Side-chain swaps in a minibinder against a Pseudonocardia monooxygenase

The target was a monooxygenase from Pseudonocardia, possibly a single domain of it.

Target sequence: MTSTQKPQFGAATASSNMCGVTLMNNQIGYIVADILRGKEGVTVEEFPSMIRVDAKNVLIFDFDEITDIVGSEFDQTDFEEIMSTHYGRMVHFDDRTMLFANPEDAAEYIDFDLRPVD

Starting binder sequence: SEDFDFAVDEAVFLIEMMIENGLSRKEIEAESRDNLENQMRKLGKSEETIKILRKILKILLKIMLQ

In silico complex, binder last:
Amino acid sequence: MTSTQKPQFGAATASSNMCGVTLMNNQIGYIVADILRGKEGVTVEEFPSMIRVDAKNVLIFDFDEITDIVGSEFDQTDFEEIMSTHYGRMVHFDDRTMLFANPEDAAEYIDFDLRPVD
Amino acid sequence: SEDFDFAVDEAVFLIEMMIENGLSRKEIEAESRDNLENQMRKLGKSEETIKILRKILKILLKIMLQ
């Protein structure tokens, strides 16, 4: 009864499961992009107008981590201000936003978040 | 302009990624439209420019989702 088992399609299928955002190329956008650039499976590409951040399987915007580096509270409203485009299934929590390449992975986190811990 | 060209290239990229991620036609159309509008408004583009890009997006969707 584990909900962590994913469908198996082969090794090449895992490498093609991508998600991502495009961020405003302002001061906050660069800070967030730098935080994400250090994460496993994340790539960052800068364009004249925007910053594209792509990730394998999942991309996490940890608002507490961003707040610590920005020096002031960063919340969902602040995230919406810097995010311009995205692809993948976006799920919002109180302290983070998660973006999933595979909807099945999003459902797993939604089910966990909705279930009583006790 | 560079923003215009970027927006078209970005739309193609995003549609390709959504197809690869298995979204339905209706989901891709809705997400592509939302992405385009949000991006252009954040770049401060006029409603006239956004209207032109919407027409291009319709064409892209017809080509890429057929």

All structures and effects on binding described here were computed predictions, not measurements.

In the I50→R variant, predicted recognition of the target was far poorer than in the starting design, which remained the parent sequence. Binder position 50, in helix 3, made no steady target contact with either side chain. Even so, the pose shifted, binder D3 lost its hydrogen bond to target S49, and binder Q39 came away from target T85. A charge in place of a hydrophobic side chain may have disturbed the binder's own packing.

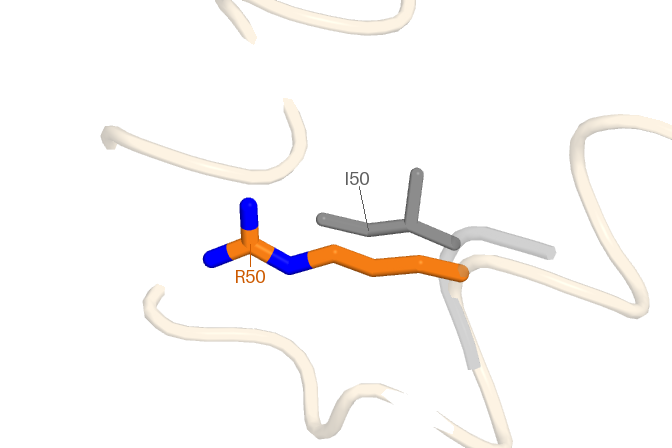
I50→R with the binders superimposed, old side chain gray and new one orange; target residues, blue in close-ups, are too distant to be drawn here. In every panel, a dashed line is a polar contact in that particular model; a bond that most other predictions lack is treated as absent in the text.

With Q39→L and K62→E in place, modelled binding was stronger than for the parent sequence. In helix 2, Q39 had rested against target S84 and T85. Leucine kept those contacts and also reached target M50, a suitable nonpolar partner. Position 62, in helix 3, had no steady target contact before or after. Elsewhere, binder F6 gained contact with target S49, while binder E10 lost its hydrogen bond to target T22. Added hydrophobic packing was a plausible explanation, although neither swap was tested alone. Both were carried forward.

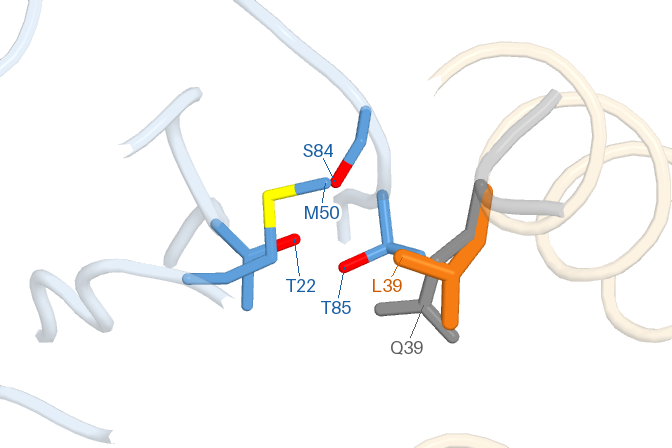
Q39→L with target T22, M50, S84 and T85.

The binder was next modified through F6→I and N21→K, and its predicted affinity fell sharply. In helix 1, F6 had lain against target F47, S49 and M50, while N21 had grazed target S16, M18 and Y87. The variant adopted a different pose, with I6 on target Y87 and K21 hydrogen-bonded to target N25 and the S49 backbone. Either swap could have prompted the rearrangement, and neither was kept.

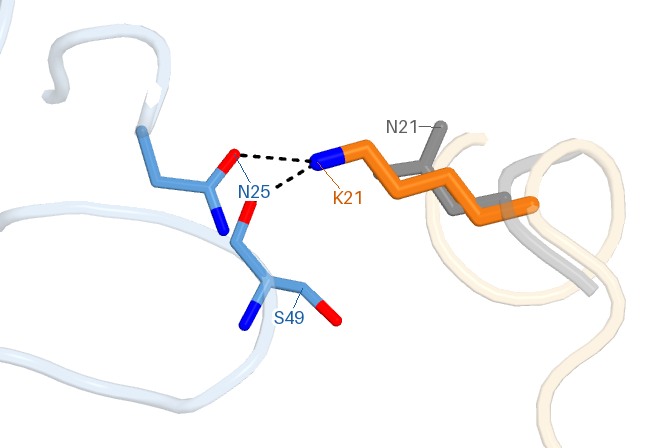
N21→K with target N25 and S49, the binders superimposed.

Variant E10→Y had a far lower computed affinity than the parent sequence. In helix 1, E10 had formed a salt bridge with target R52 and a hydrogen bond with target T85. The variant could not be placed reliably on the target, so the tyrosine's contacts were unknown. A bulky neutral ring was probably a poor substitute for a carboxylate facing an arginine.

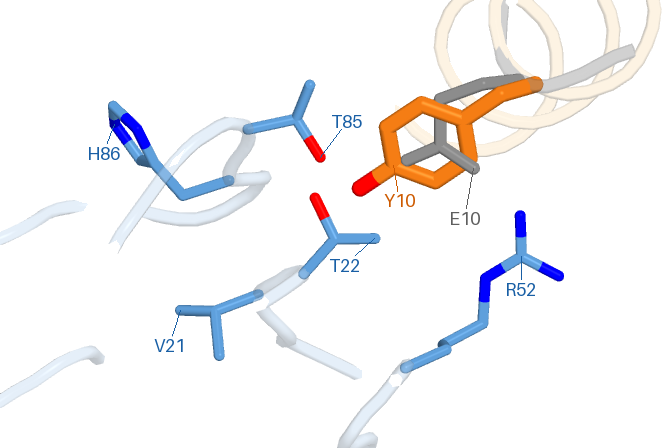
E10→Y laid onto the parent's pose, with target V21, T22, R52, T85 and H86.

In the variant carrying F6→L and N21→T, predicted recognition was much poorer than in the parent sequence. L6 still met target F47, S49 and M50, and T21 only brushed target S15 and S16. Binder E10 gained contact with target M50, but binder L43 lost it, and binder K42 came off target S84. Looser seating of helix 2 may have contributed, though it could not be traced to either swap.

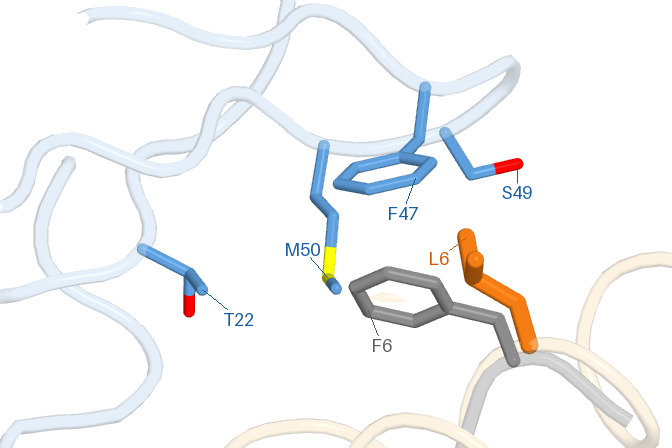
F6→L with target T22, F47, S49 and M50.

With D3→N in place, binding was predicted to be far weaker than for the parent sequence. Near the start of helix 1, asparagine preserved the aspartate's hydrogen bond to target S49, and binder N21 gained one to target S16. The contacts did not explain the drop. The negative charge may have mattered, either as a better hydrogen-bond acceptor or by stabilizing the helix's amino end.

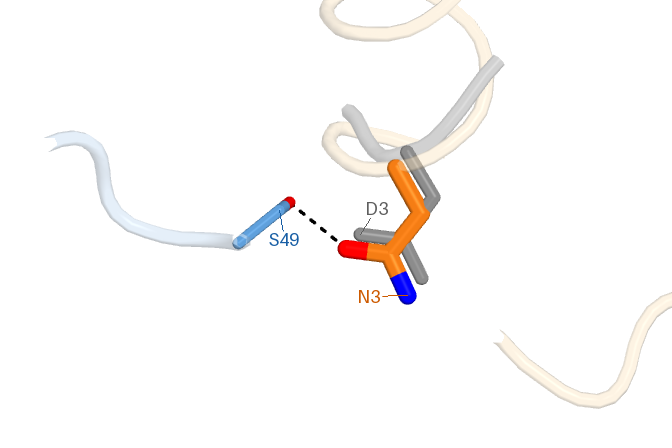
D3→N beside target S49.

When the binder was altered by L43→A, its modelled affinity fell steeply. L43, in helix 2, had leaned on target M50, whereas alanine made no lasting target contact. Binder F6 also lost its contact with target S49. This single swap suggested that position 43 needed enough nonpolar bulk to reach the methionine.

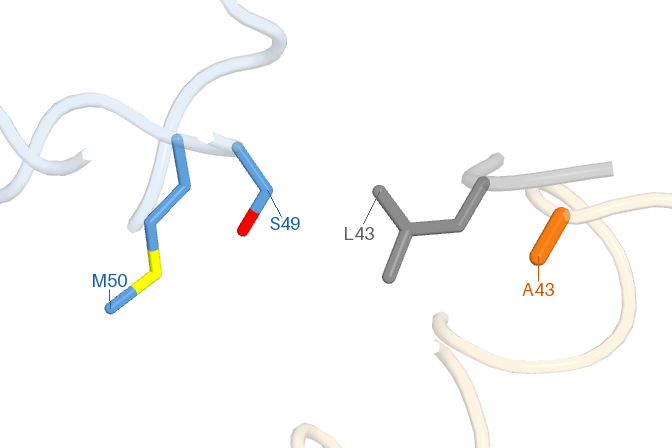
L43→A with target S49 and M50.

For the variant with M17→I and M18→R, expected affinity was much lower than for the parent sequence. In helix 1, binder M17 had touched target M18 and Y87, and isoleucine retained only Y87. Binder position 18, previously without a steady partner, now hydrogen-bonded to the backbone of target H86, and binder N21 bonded to target S16. These new bonds evidently did not compensate. A β-branched residue can be costly within a helix, but its effect was not separated from the arginine's.

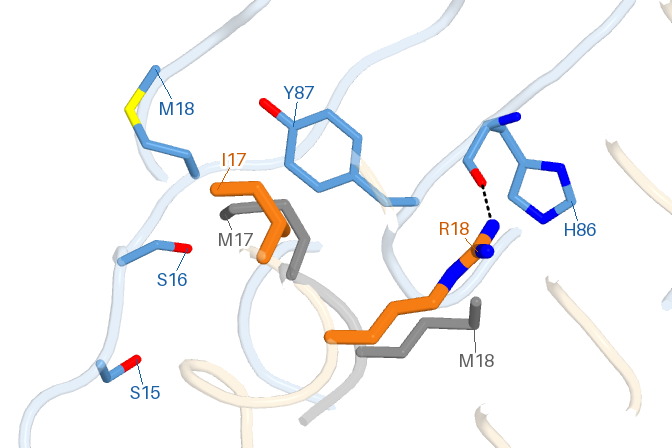
Binder swaps M17→I and M18→R with target S15, S16, M18, H86 and Y87.

In the E2→F and M17→V variant, computed recognition was far poorer than in the parent sequence. Position 2, in helix 1, only skimmed target S49 with either side chain. V17 kept target Y87 but not target M18. In helix 2, binder N38 lost its hydrogen bond to the target M83 backbone, and binder L39 left target S84. The helix 1 swaps thus appeared to affect the neighboring helix too.

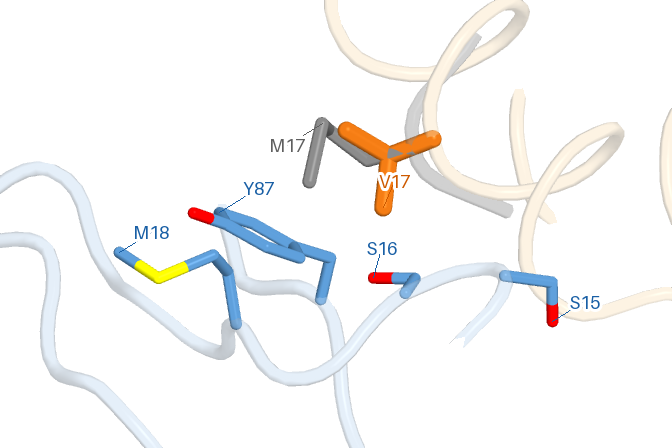
M17→V with target S15, S16, M18 and Y87.

With D3→Y and E31→I in place, modelled binding was much weaker than for the parent sequence. Y3 made only glancing contact with target S49, where aspartate had hydrogen-bonded. In helix 2, I31 reached target H86, whereas glutamate had had no steady partner. Binder E10, M18 and L23 gained contacts with target T22, Y87 and P103, respectively, while binder F6, F13 and L39 lost theirs with target S49, Y87 and S84. The result was consistent with the sensitivity seen in D3→N, though I31 may have contributed.

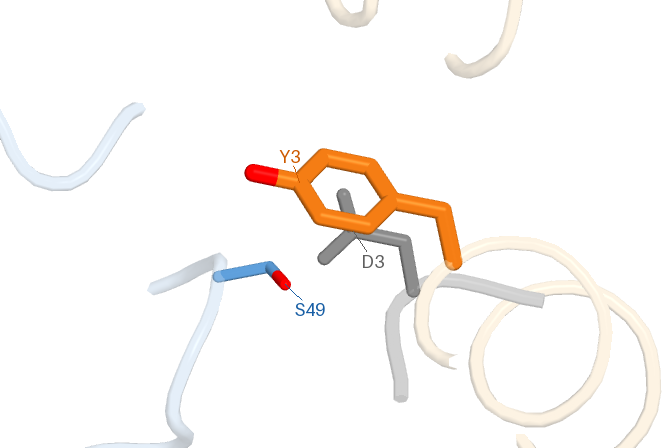
D3→Y beside target S49.

The binder was then modified through F13→R, and its predicted affinity held roughly steady. In helix 1, F13 had lain against target R52 and Y87. Arginine still rested on R52 and formed a salt bridge with target D54, but gave up Y87, and binder L39 lost target S84. Attraction to D54 may have been offset by the lost packing and the nearby positive charge of R52. The parent sequence kept F13.

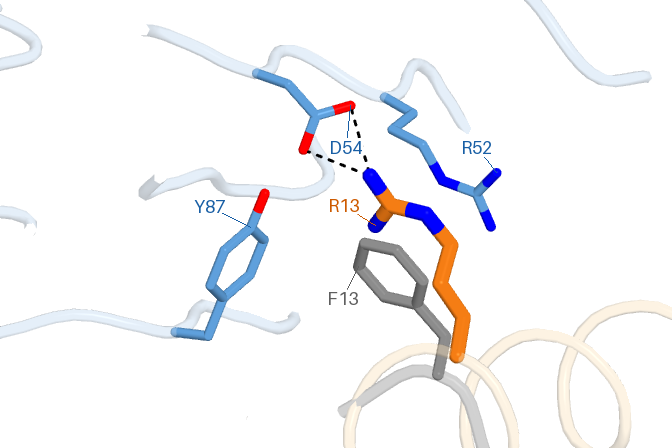
F13→R with target R52, D54 and Y87.

The variant combining F6→L and E20→L had a lower computed affinity than the parent sequence. L6 retained target F47 but not S49 or M50, and binder L43 also lost target M50. Farther along helix 1, position 20 traded a hydrogen bond to target S15 for packing against target S16. Reduced coverage of the methionine was a possible cause, although the swaps were not separated.

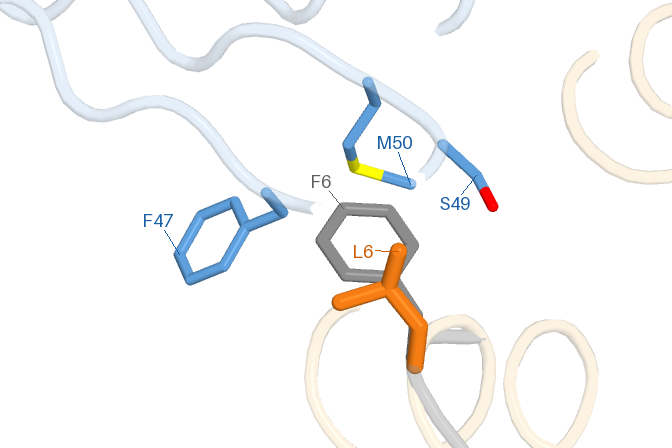
F6→L with target F47, S49 and M50, the binders superimposed.

In the E2→D and L39→I variant, predicted recognition was far poorer than in the parent sequence. Position 2 still just grazed target S49. L39 had spanned target M50, S84 and T85, but isoleucine met only T85. Binder N38 and K42 both lost hydrogen bonds to the target M83 backbone, while binder E10 and N21 gained bonds to target T22 and S16, respectively. Branching nearer the backbone may have changed how helix 2 sat, though a contribution from D2 was not excluded.

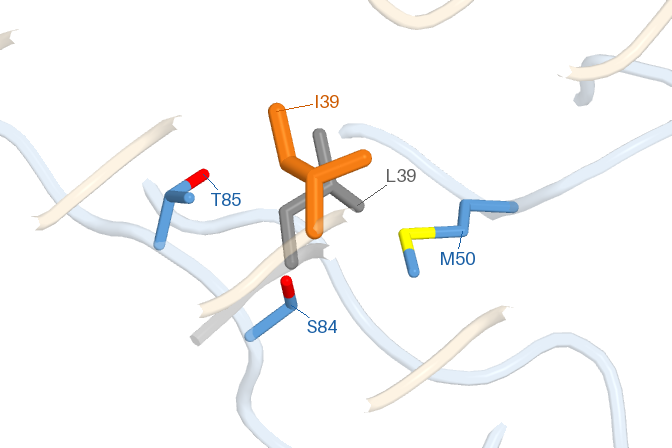
L39→I with target M50, S84 and T85.

With M17→K in place, binding was predicted to be stronger than for the parent sequence. Lysine stayed against target Y87 but no longer met target M18, and binder L39 lost target S84, so the contacts did not explain the gain. Unlike isoleucine or valine, lysine has a long unbranched chain that might lie along the tyrosine while leaving its charge solvated. The result also suggested that losing target M18 was not enough to explain the earlier position 17 outcomes. K17 was carried forward.

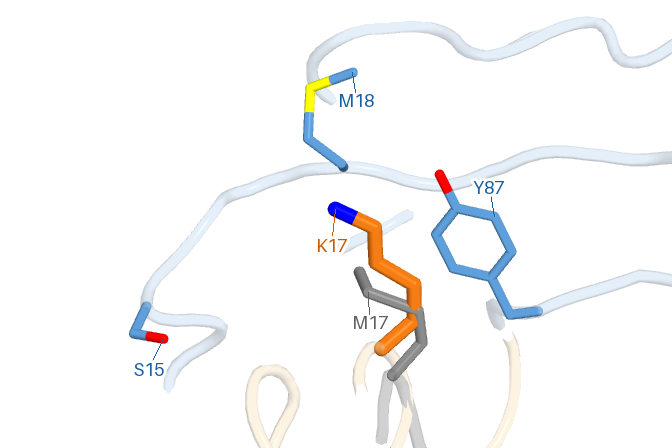
M17→K with target S15, M18 and Y87.

When L23→M and K42→N were introduced into this new parent sequence, modelled affinity fell sharply. Binder position 23, in a loop, had no steady target contact either way. In helix 2, K42 had lain against target M24 and E81 and hydrogen-bonded to the backbone of target E80 and M83. Asparagine kept only M24 and bonded to target S84 instead, probably being too short to span the same site. Binder E2 also lost target P48, while binder E10 gained a bond to target T22. Neither swap was tested alone.

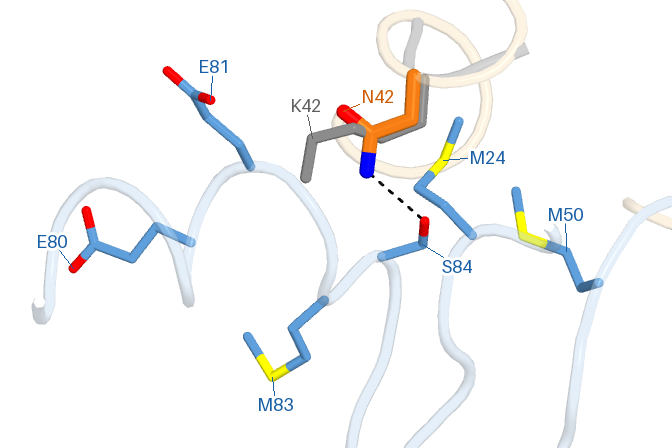
K42→N with target M24, M50, E80, E81, M83 and S84.

For the D3→T and K42→I variant, expected affinity was far lower than for the parent sequence. T3 only brushed target S49, without the aspartate's hydrogen bond. I42 settled against target M24, M50 and S84, but its nonpolar side chain could not replace lysine's bonds to the target backbone. Binder R41 picked up the target E80 backbone and binder E10 bonded to target T22, while binder L39 lost target M50. Both swaps removed polar contacts, so either could have been costly.

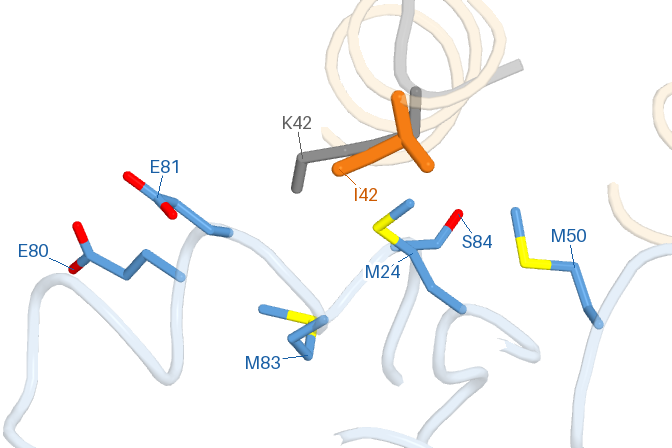
K42→I with target M24, M50, E80, E81, M83 and S84.

In the F6→L and E10→S variant, predicted recognition was much poorer than in the parent sequence. Serine only skirted target T22, M50 and T85, lacking glutamate's salt bridge to target R52 and hydrogen bond to T85. The pose shifted, and position 6 moved from target F47, S49 and M50 to target M24. Binder E2, D3 and N38 lost contacts with target P48, S49 and M83, respectively. Binder F13 and L39 gained target D54 and S84, but binder K17 came near the like charge of R52. Together with E10→Y, this suggested that the glutamate helped fix the pose.

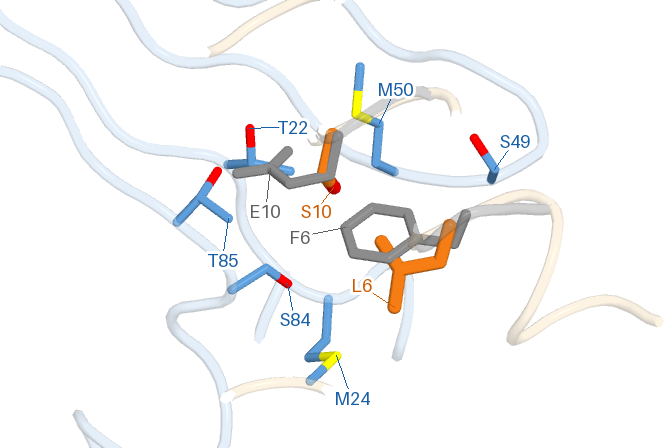
F6→L and E10→S with target T22, M24, S49, M50, S84 and T85, the binders superimposed.

The best design overall carried M17→K, Q39→L and K62→E. It was predicted to bind far better than the starting design, and its interface was modelled with confidence.

Final binder sequence: SEDFDFAVDEAVFLIEKMIENGLSRKEIEAESRDNLENLMRKLGKSEETIKILRKILKILLEIMLQ

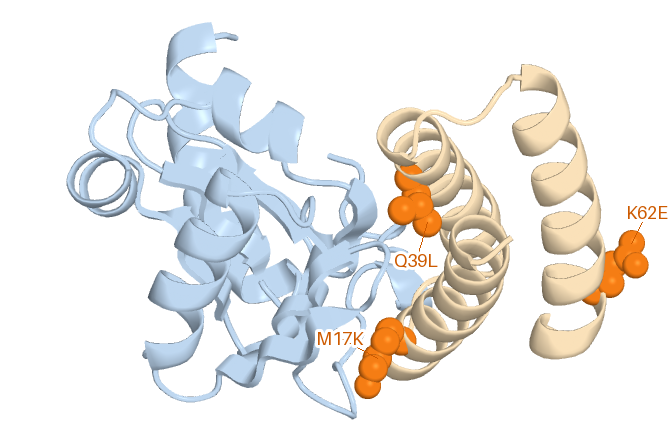
The whole final complex, with the target pale blue, the binder pale orange and the side chains that differ from the start as orange spheres.

The predictions favored a binder that presented helices 1 and 2 to the target's strands and adjoining residues. On helix 1, single swaps supported aspartate at position 3, facing target S49, and glutamate at position 10, facing target R52 and T85. Binder F6 covered target F47, S49 and M50, and every variant with an aliphatic replacement fared worse, though always alongside another swap. Binder F13, L14 and K17 gathered around target Y87. Arginine was tolerated at position 13, and lysine was preferred to methionine at 17.

On helix 2, the predictions favored leucine at position 43 against target M50. With the less certain support of paired swaps, they also favored leucine at 39, against target M50 and T85, and lysine at 42, reaching the backbone of target E80 and M83. Binder N35 and N38 supplied further hydrogen bonds to the target backbone but were never varied.

The predictions argued against neutralizing binder D3 or E10, trimming L43 to alanine, or placing arginine at binder position 50, despite its lack of steady target contact. More tentatively, they disfavored shortening K42 and using β-branched side chains at 17 or 39. New contacts elsewhere generally did not make up for disturbing these positions.